# Nanobody mutations against an acylneuraminate cytidylyltransferase family protein

The target, an acylneuraminate cytidylyltransferase family protein from Bacteroidota (possibly a single domain): MKILAVIPARGGSKGIPRKNIKMLGSKPLIAYSIDVALESQLFDDIIVSTEDDEIAAVASEYGAKVPFLRRKELANDTAPTIDVLVDLLQNEMIARESYDAICLLQCTTPFRDLKEVSKAVEQFKNSNADSLVSVRKVPDHFNPHWTFERNIQGNLKIATGDKHLITRRQELPEAFYRDGSVYLTKVSVILEQKSLFGQSIAYVENKFELEVNLDTMKDWKVAENMLVQ

The starting nanobody, numbered sequentially along the chain: QVQLAESGGGLVQPGGSLRLSCSASGGTSIIRVMGWYRQAPGKQRELVASIPLSRGSTTNYADSVKGRFTISRDNVEKRVYLEMNNLKPEDTAVYYCNAARGYKNYWGQGTQVTVSS

Here is the predicted structure of the unmutated complex.
């Protein structure tokens, strides 16, 4: 299976200016995703998708490729990730390589354990699913069977649409949330279904203790503190 | 396992200079960035300077040391140096050599730098 690692990194970010090349500890944020991809030796190539010349230069310095820049209309606040991936895969330089799958490695999830990434790729190959996502368990209090949504009348309804709450903890189905660490998707699913997930979604439960998603300067400070343990 | 050894700390007067050195051994082929952090009493460890070990790499400095400190490397020997010029009392700290492998950080034992009259 020929897998392309893709690291999306646009230049515009509102919460943290220039987030993707801002120094986190001793290296820029983007370097964390590049380094794990390189060290894993699981990917046939590693591409940063960016419209920004400075980000492209930093990415190249740390060992990723930027064979072409992303179109600017795909680098705004509203451009969906799926559109970025479709455009990238339709580029002639990428299409001619005939990749089987994309591994999406977001910059905002910098702390990845190498063993967990390897496990995700092996599970994806073995499952024959359309996609795989890394996940973590939802705590029981936040299980969908124990949550509500506001209805149009301004009252609550059970989030799952069931008539009755599950009342016993041991009867709760396991629930999982995407942790942002790893997405693997067949190229055919991306191009034909315009989807990161397709119909069958395999998973790996990420057991890595360091969970960070960088949206705010508060998140950034937490991540910095983790690095100096 | 990566091991780091620092040298070059000491006592110096304000305006003086020191040169720190750090060597890396044990599994060094996986190290992509080396640098220096410092920790003053009662404060958190903070980055001072870093340098990627790849060719043509951009050096990085904390704002408080820009123009006074210079980081350099010897990739053959897996060593990094910190030239500290125009030292100030606020530069007083334990200086730690650092190496980064992905999210993992490796640390030396630290070397004391004291800037005092």
């Amino acid at each position: 299976m020929k897998i392309l690692a893709v690291i999306p990194a646009r230049g515009g970010s509102k919460g943290i200016p220039r987030k993707n090349i801002k120094m986190l500890g001793s290296k820029p944020l983007i370097a964390y995703s590049i380094d794990v991809a390189l060290e894993s030796q699981l990917f046939d190539d590693i591409i940063v998708s960016t419209e920004d010349d400075e980000i492209a230069a930093v990415a190249s310095e740390y060992g990723a490729k930027v064979p072409f820049l992303r179109r600017k209309e795909l680098a705004n606040d509203t451009a969906p990730t799926i559109d970025v991936l479709v455009d990238l895969l339709q580029n002639e330089m990428i299409a001619r390589e005939s990749y089987d799958a994309i591994c999406l490695l977001q910059c905002t999830t910098p702390f990845r354990d190498l063993k967990e990434v390897s496990k995700a790729v092996e599970q994806f190959k073995n499952s024959n699913a359309d996609s795989l996502v890394s996940v973590r368990k939802v705590p029981d209090h936040f299980n969908p069977h124990w949550t509500f949504e506001r209805n149009i009348q301004g009252n609550l309804k059970i989030a799952t649409g069931d008539k009755h709450l599950i009342t016993r903890r041991q009867e709760l189905p396991e629930a999982f949330y995407r942790d942002g660490s790893v997405y693997l998707t067949k190229v055919s699913v991306i191009l034909e279904q315009k989807s990161l997930f397709g119909q069958s979604i395999a998973y790996v439960e990420n057991k890595f203790e360091l969970e960070v998603n960088l949206d705010t300067m508060k998140d950034w400070k937490v991540a910095e503190n983790m690095l100096v343990q | 396992q990566v091991q780091l050894a620092e040298s070059g700390g000491g006592l110096v007067q304000p305006g003086g200079s020191l040169r720190l050195s750090c060597s890396a051994s044990g599994g060094t082929s996986i190290i992509r960035v080396m640098g220096w952090y410092r920790q003053a009493p009662g404060k958190q460890r903070e980055l001072v300077a870093s340098i990627p070990l790849s060719r043509g790499s951009t050096t990085n400095y904390a704002d408080s040391v820009k123009g006074r400190f210079t980081i350099s490397r010897d990739n053959v020997e897996k060593r990094v140096y910190l030239e500290m010029n125009n030292l100030k009392p606020e530069d007083t700290a334990v200086y730690y050599c650092n190496a980064a492998r992905g999210y993992k950080n490796y640390w030396g034992q630290g070397t004391q730098v004291t800037v005092s009259s």

All structures and mutation effects described here come from computation, and none was measured experimentally.

## Step 1: T to P at position 58

The nanobody's T58, in CDR2, hydrogen-bonds through its backbone to target E61. What does proline do here?

The design is predicted to bind far more weakly, and the starting sequence remains the current lead. No reliable bound arrangement emerges. Proline lacks a backbone NH and restricts the chain's shape, either of which may matter in this version of the loop.

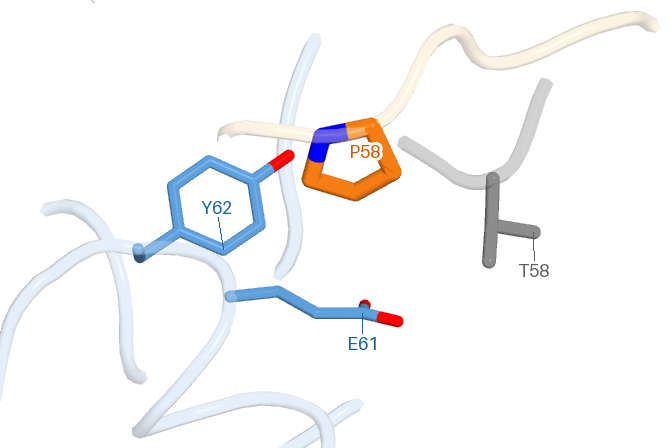
T to P at position 58 beside target E61 and Y62, with the old side chain gray, the new one orange and target residues blue. In every panel, a dashed line is a polar contact in that particular model; the description keeps to bonds found in a majority of the models.

## Step 2: S to G at position 57

S57, also in CDR2, only grazes target E61. Does removing its side chain matter?

The modelled interface improves, and G57 joins the current lead. Glycine is just as marginal a contact, so the gain may come from extra backbone freedom.

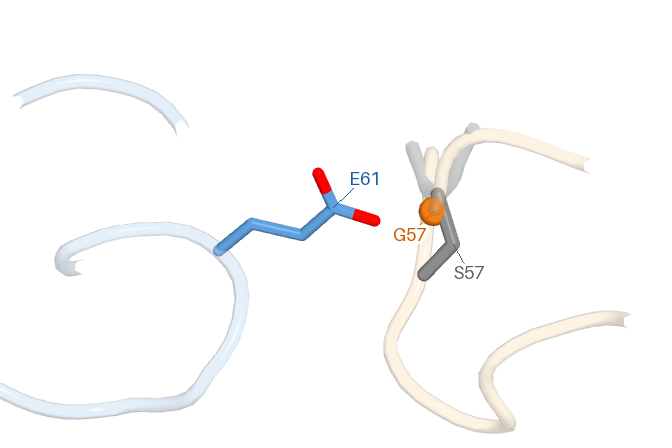
S to G at position 57, near target E61.

## Step 3: P to Y at position 52

P52 in CDR2 rests against Y62, on a target helix. How does an aromatic ring fare in its place?

This variant is expected to be a weaker binder, so proline stays. Tyrosine packs against target K27, D35 and Y62 and hydrogen-bonds to D35. However, nanobody V33 loses its packing on S26 and K27, and R32 its bond to the Y62 backbone. The ring seems to win contacts by displacing its neighbors.

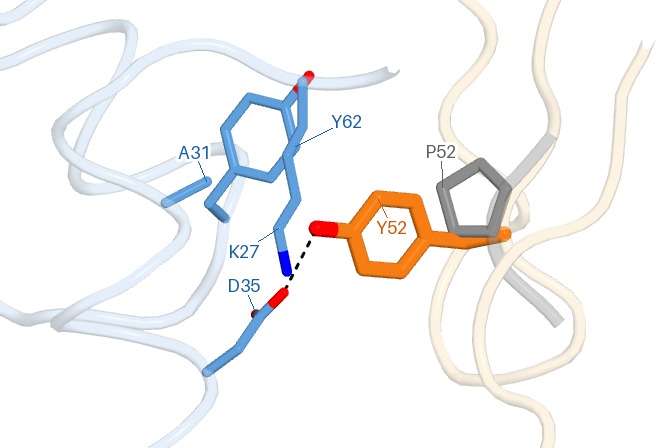
P to Y at position 52, with the old binder laid onto the new pose, among target K27, A31, D35 and Y62.

## Step 4: I to S at position 30, G to S at 57, T to G at 58

I30 in CDR1 has no steady partner, G57 brushes target E61, and T58 hydrogen-bonds to that glutamate. What follows when all three change?

The combination scores below the current lead and is dropped. S30 bonds to target E39, but S57 makes no lasting contact and G58 merely skims E61 and Y62. Losing the E61 bonds and undoing step 2 could both contribute.

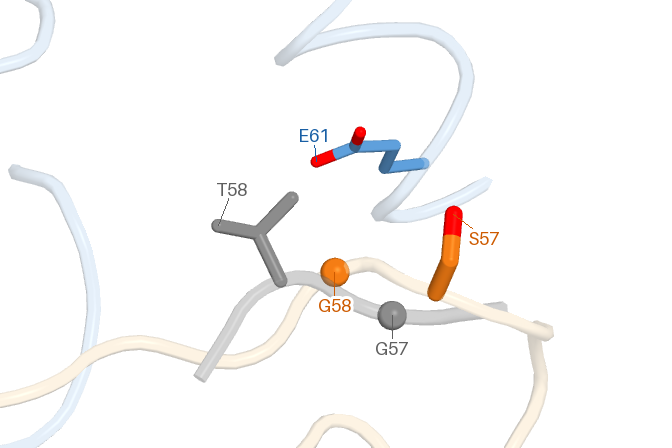
T to G at position 58 and G to S at position 57, beside target E61.

## Step 5: G to A at position 102

G102 in CDR3 makes a backbone hydrogen bond to target K27. What is the effect of adding a methyl group?

Predicted binding is about the same, and glycine is kept. Alanine preserves the bond and packs against target V36. Nanobody I30 gains packing on E39 while R101 loses it, so the changes may cancel.

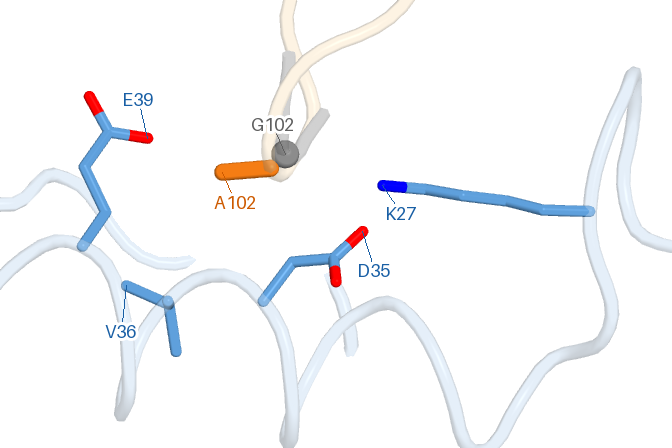
G to A at position 102, with target K27, D35, V36 and E39.

## Step 6: N to R at position 105

N105 in CDR3 hydrogen-bonds to the backbone of target L227. How does a long, positive side chain compare?

The modelled interface deteriorates sharply, and the mutation is discarded. The complex has no dependable predicted arrangement, so contacts offer no explanation. Arginine may be hard to accommodate where the compact, neutral asparagine sits.

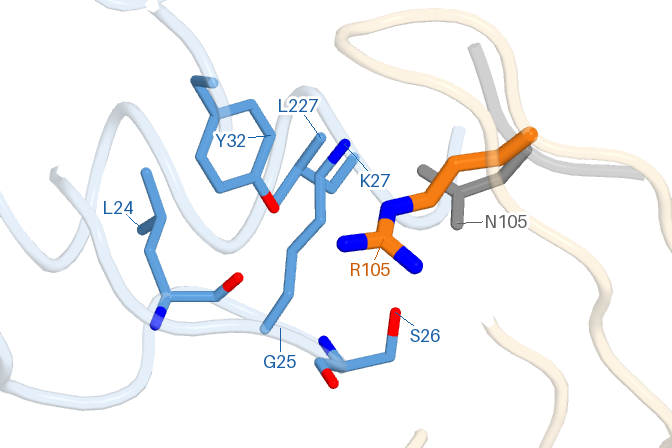
N to R at position 105, laid onto the earlier design's pose, near target L24, G25, S26, K27, Y32 and L227.

## Step 7: G to N at position 102

What happens when G102, with its backbone bond to target K27, becomes a polar asparagine?

The mutation is predicted to diminish binding greatly, so glycine stays. N102 only brushes target K27, Y32, V36, P110 and R112. The K27 bond disappears, as does the backbone bond from nanobody T58 to E61. The amide may disturb the loop without finding a partner of its own.

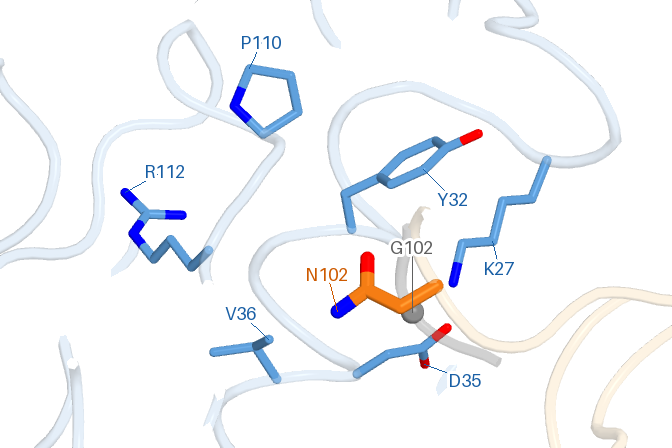
G to N at position 102, among target K27, Y32, D35, V36, P110 and R112.

## Step 8: P to L at position 52

P52 still packs against target Y62. What does leucine make of this site?

The design is predicted to bind more tightly and becomes the current lead. L52 also packs on Y62, although T58 gives up its backbone bond to E61. A flexible hydrophobic side chain plausibly fits the ring better than proline, without the displacement seen with tyrosine.

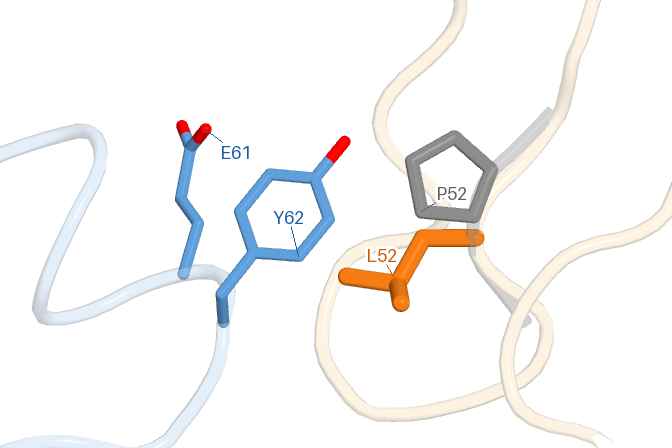
P to L at position 52, beside target E61 and Y62.

## Step 9: I to Y at position 30, R to D at 55, T to P at 58

I30 lightly touches target E39, R55 in CDR2 grazes E61, and T58 retains a hydrogen bond to E61. How do these mutations fare together?

The trio is predicted to boost binding, and all three enter the current lead. Y30 packs against E39, P58 lies against E61 and Y62, and D55 has no steady contact. None can be credited individually.

Proline at 58 was very costly in step 1. The loop now carries G57 and L52 and had already lost the backbone bond at 58, which may explain why proline is accommodated.

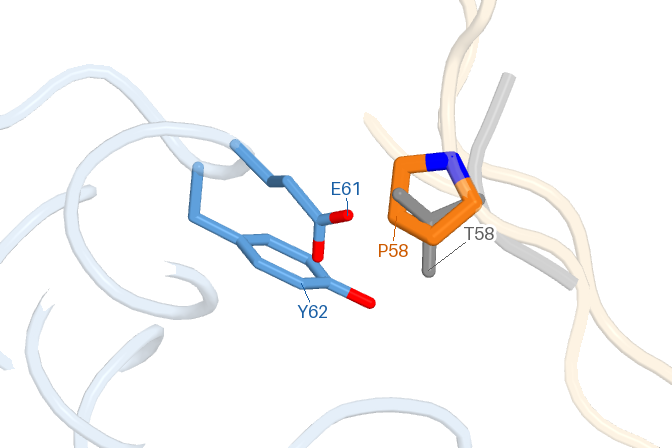
T to P at position 58, against target E61 and Y62.

## Step 10: S to F at position 50, P to K at 58, N to L at 105

S50 in CDR2 packs on target S26 and hydrogen-bonds to its backbone. P58 rests on E61 and Y62, while N105 now only skims S26 and L227. What do larger side chains bring?

This design scores far below the current lead and is set aside. F50 packs on S26 without the bond, K58 hardly reaches E61, and L105 packs on L227. In the nanobody framework, Y37 loses its bond to the S26 backbone and W107 its packing on V228. These losses probably matter, though the blame cannot be divided.

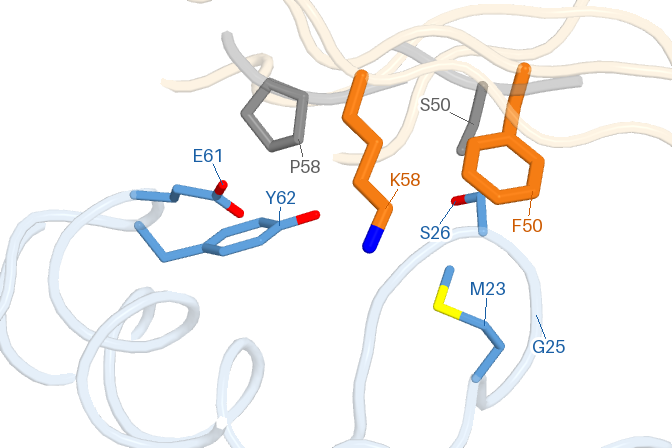
S to F at position 50 and P to K at position 58, with target M23, G25, S26, E61 and Y62.

## Step 11: N to E at position 105

N105 has only faint contact with target S26 and L227. How does a negative charge behave here?

The variant is expected to be a much weaker binder and is not kept. E105 packs on L227, but nanobody W107 loses its contact with V228. With arginine, this suggests that long, charged side chains of either sign fit poorly.

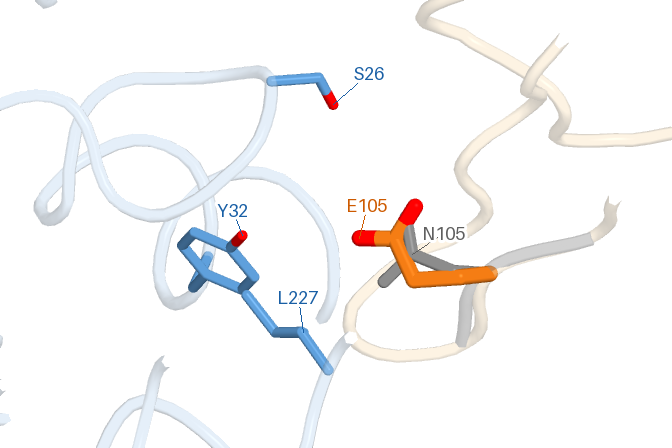
N to E at position 105, near target S26, Y32 and L227.

## Step 12: N to I at position 105

What if the same N105, at the edge of target S26 and L227, becomes a hydrophobic isoleucine?

Binding is predicted to be weaker, though the drop is smaller than with either charge, and asparagine stays. I105 packs on L227, and nanobody Y30 gains a hydrogen bond to Q41. These contacts do not explain the decline; asparagine may help shape CDR3.

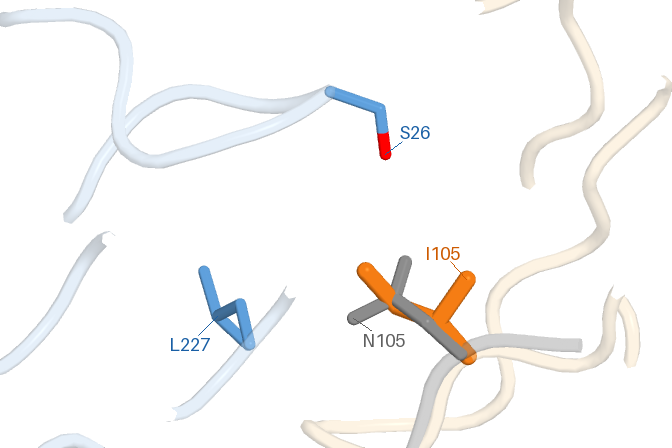
N to I at position 105, beside target S26 and L227.

## Step 13: G to F at position 102

G102 still bonds to target K27 through its backbone. What comes of placing a phenyl ring here?

The modelled interface deteriorates, leaving the current lead unchanged. F102 keeps the bond and packs against target V36 and E39, perhaps at the cost of strain. Size alone cannot explain this position, since the smaller asparagine, which lost the bond, fared worse.

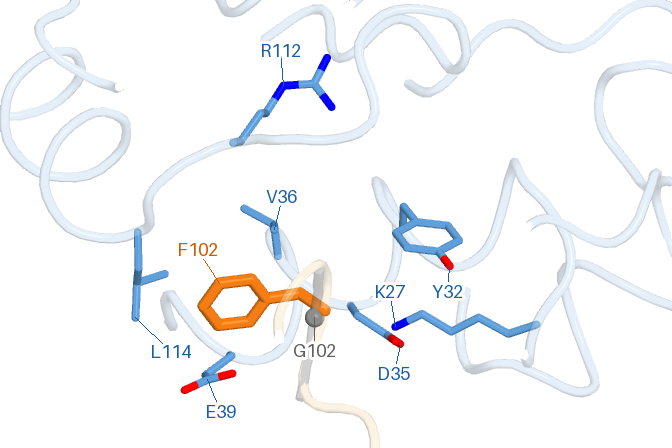
G to F at position 102, among target K27, Y32, D35, V36, E39, R112 and L114.

## Step 14: V to Q at position 33, S to Y at 50, N to H at 98

V33 in CDR1 packs on target S26 and K27, S50 bonds to the S26 backbone, and N98 in CDR3 grazes S26. What happens when this cluster is rebuilt?

The design is predicted to bind much more weakly and is dropped. Q33 hydrogen-bonds to the S26 backbone and Y62, Y50 packs on M23 instead of S26, and H98 remains peripheral. Framework Y37 and L47 both lose hold of S26, and P58 leaves Y62. As in step 10, an aromatic at 50 accompanies loss of the Y37 bond, suggesting crowding, although it is never tested alone.

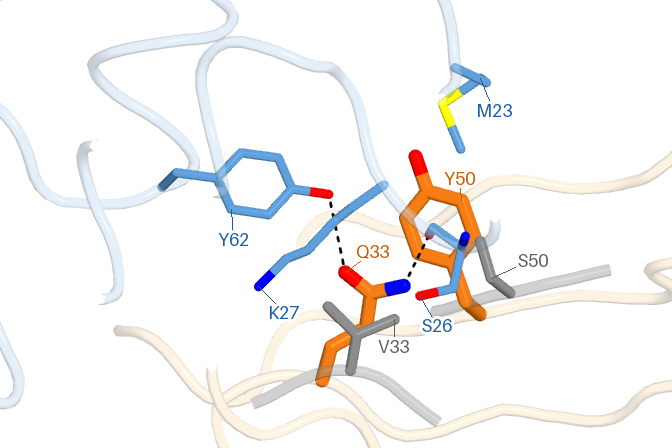
V to Q at position 33 and S to Y at position 50, with target M23, S26, K27 and Y62.

## Step 15: Y to N at position 30, R to H at 32, L to Q at 52

Y30 packs on target E39 and L52 on Y62. R32 in CDR1 forms a salt bridge with D35 and bonds to the Y62 backbone. How do these replacements compare?

Together they are predicted to diminish binding severely, and none is kept. N30 and H32 both pack on E39, and H32 also bonds to it and touches D35. Q52 bonds to D35 while still packing on Y62. The salt bridge is gone, as is the bond from nanobody G102 to K27, and the new polar contacts apparently cannot compensate.

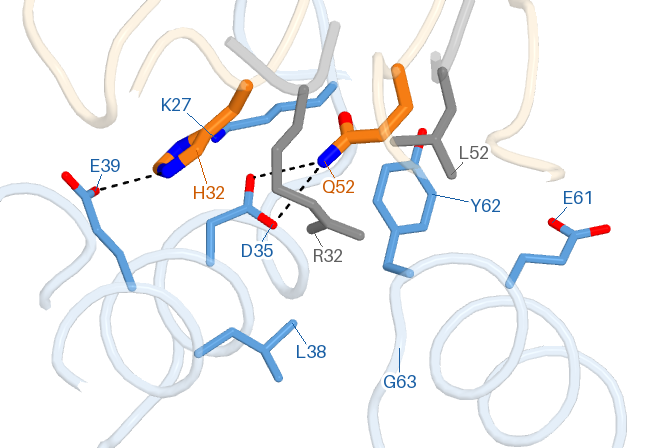
R to H at position 32 and L to Q at position 52, among target K27, D35, L38, E39, E61, Y62 and G63.

## The final design

The best design is the one from step 9, carrying Y30, L52, D55, G57 and P58. Its interface is modelled with confidence, and it is predicted to bind far more tightly than the starting nanobody.

Its sequence: QVQLAESGGGLVQPGGSLRLSCSASGGTSYIRVMGWYRQAPGKQRELVASILLSDGGPTNYADSVKGRFTISRDNVEKRVYLEMNNLKPEDTAVYYCNAARGYKNYWGQGTQVTVSS

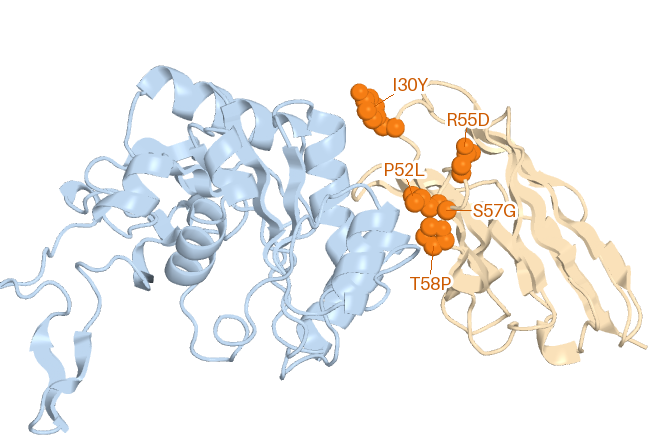
The whole final complex, with the target pale blue, the binder pale orange and side chains that differ from the start as orange spheres.

## What this target wants from a binder

The predictions favor a close fit around the target's S26–K27 loop: hydrogen-bonding Y37 and small S50, hydrophobic V33 and L47, and glycine or alanine at 102 to keep the backbone bond to K27. Nanobody N60 packs on nearby M23.

The target's acidic D35 and E39 pair with the positive R32 and R101, with Y30 packing alongside. Target Y62 suits leucine at 52 and, in the remodelled loop with G57, proline at 58. Nanobody Y103 covers target Y32, F111, R112, F208 and L210, and W107 meets V228, though neither aromatic was varied.

The predictions argue against tyrosine at 52, asparagine or phenylalanine at 102, and replacing N105, especially with a charge. Less certainly, they disfavor aromatics at 50 and giving up R32. Throughout, added contacts bring no predicted benefit when the grip on S26 and K27 is lost.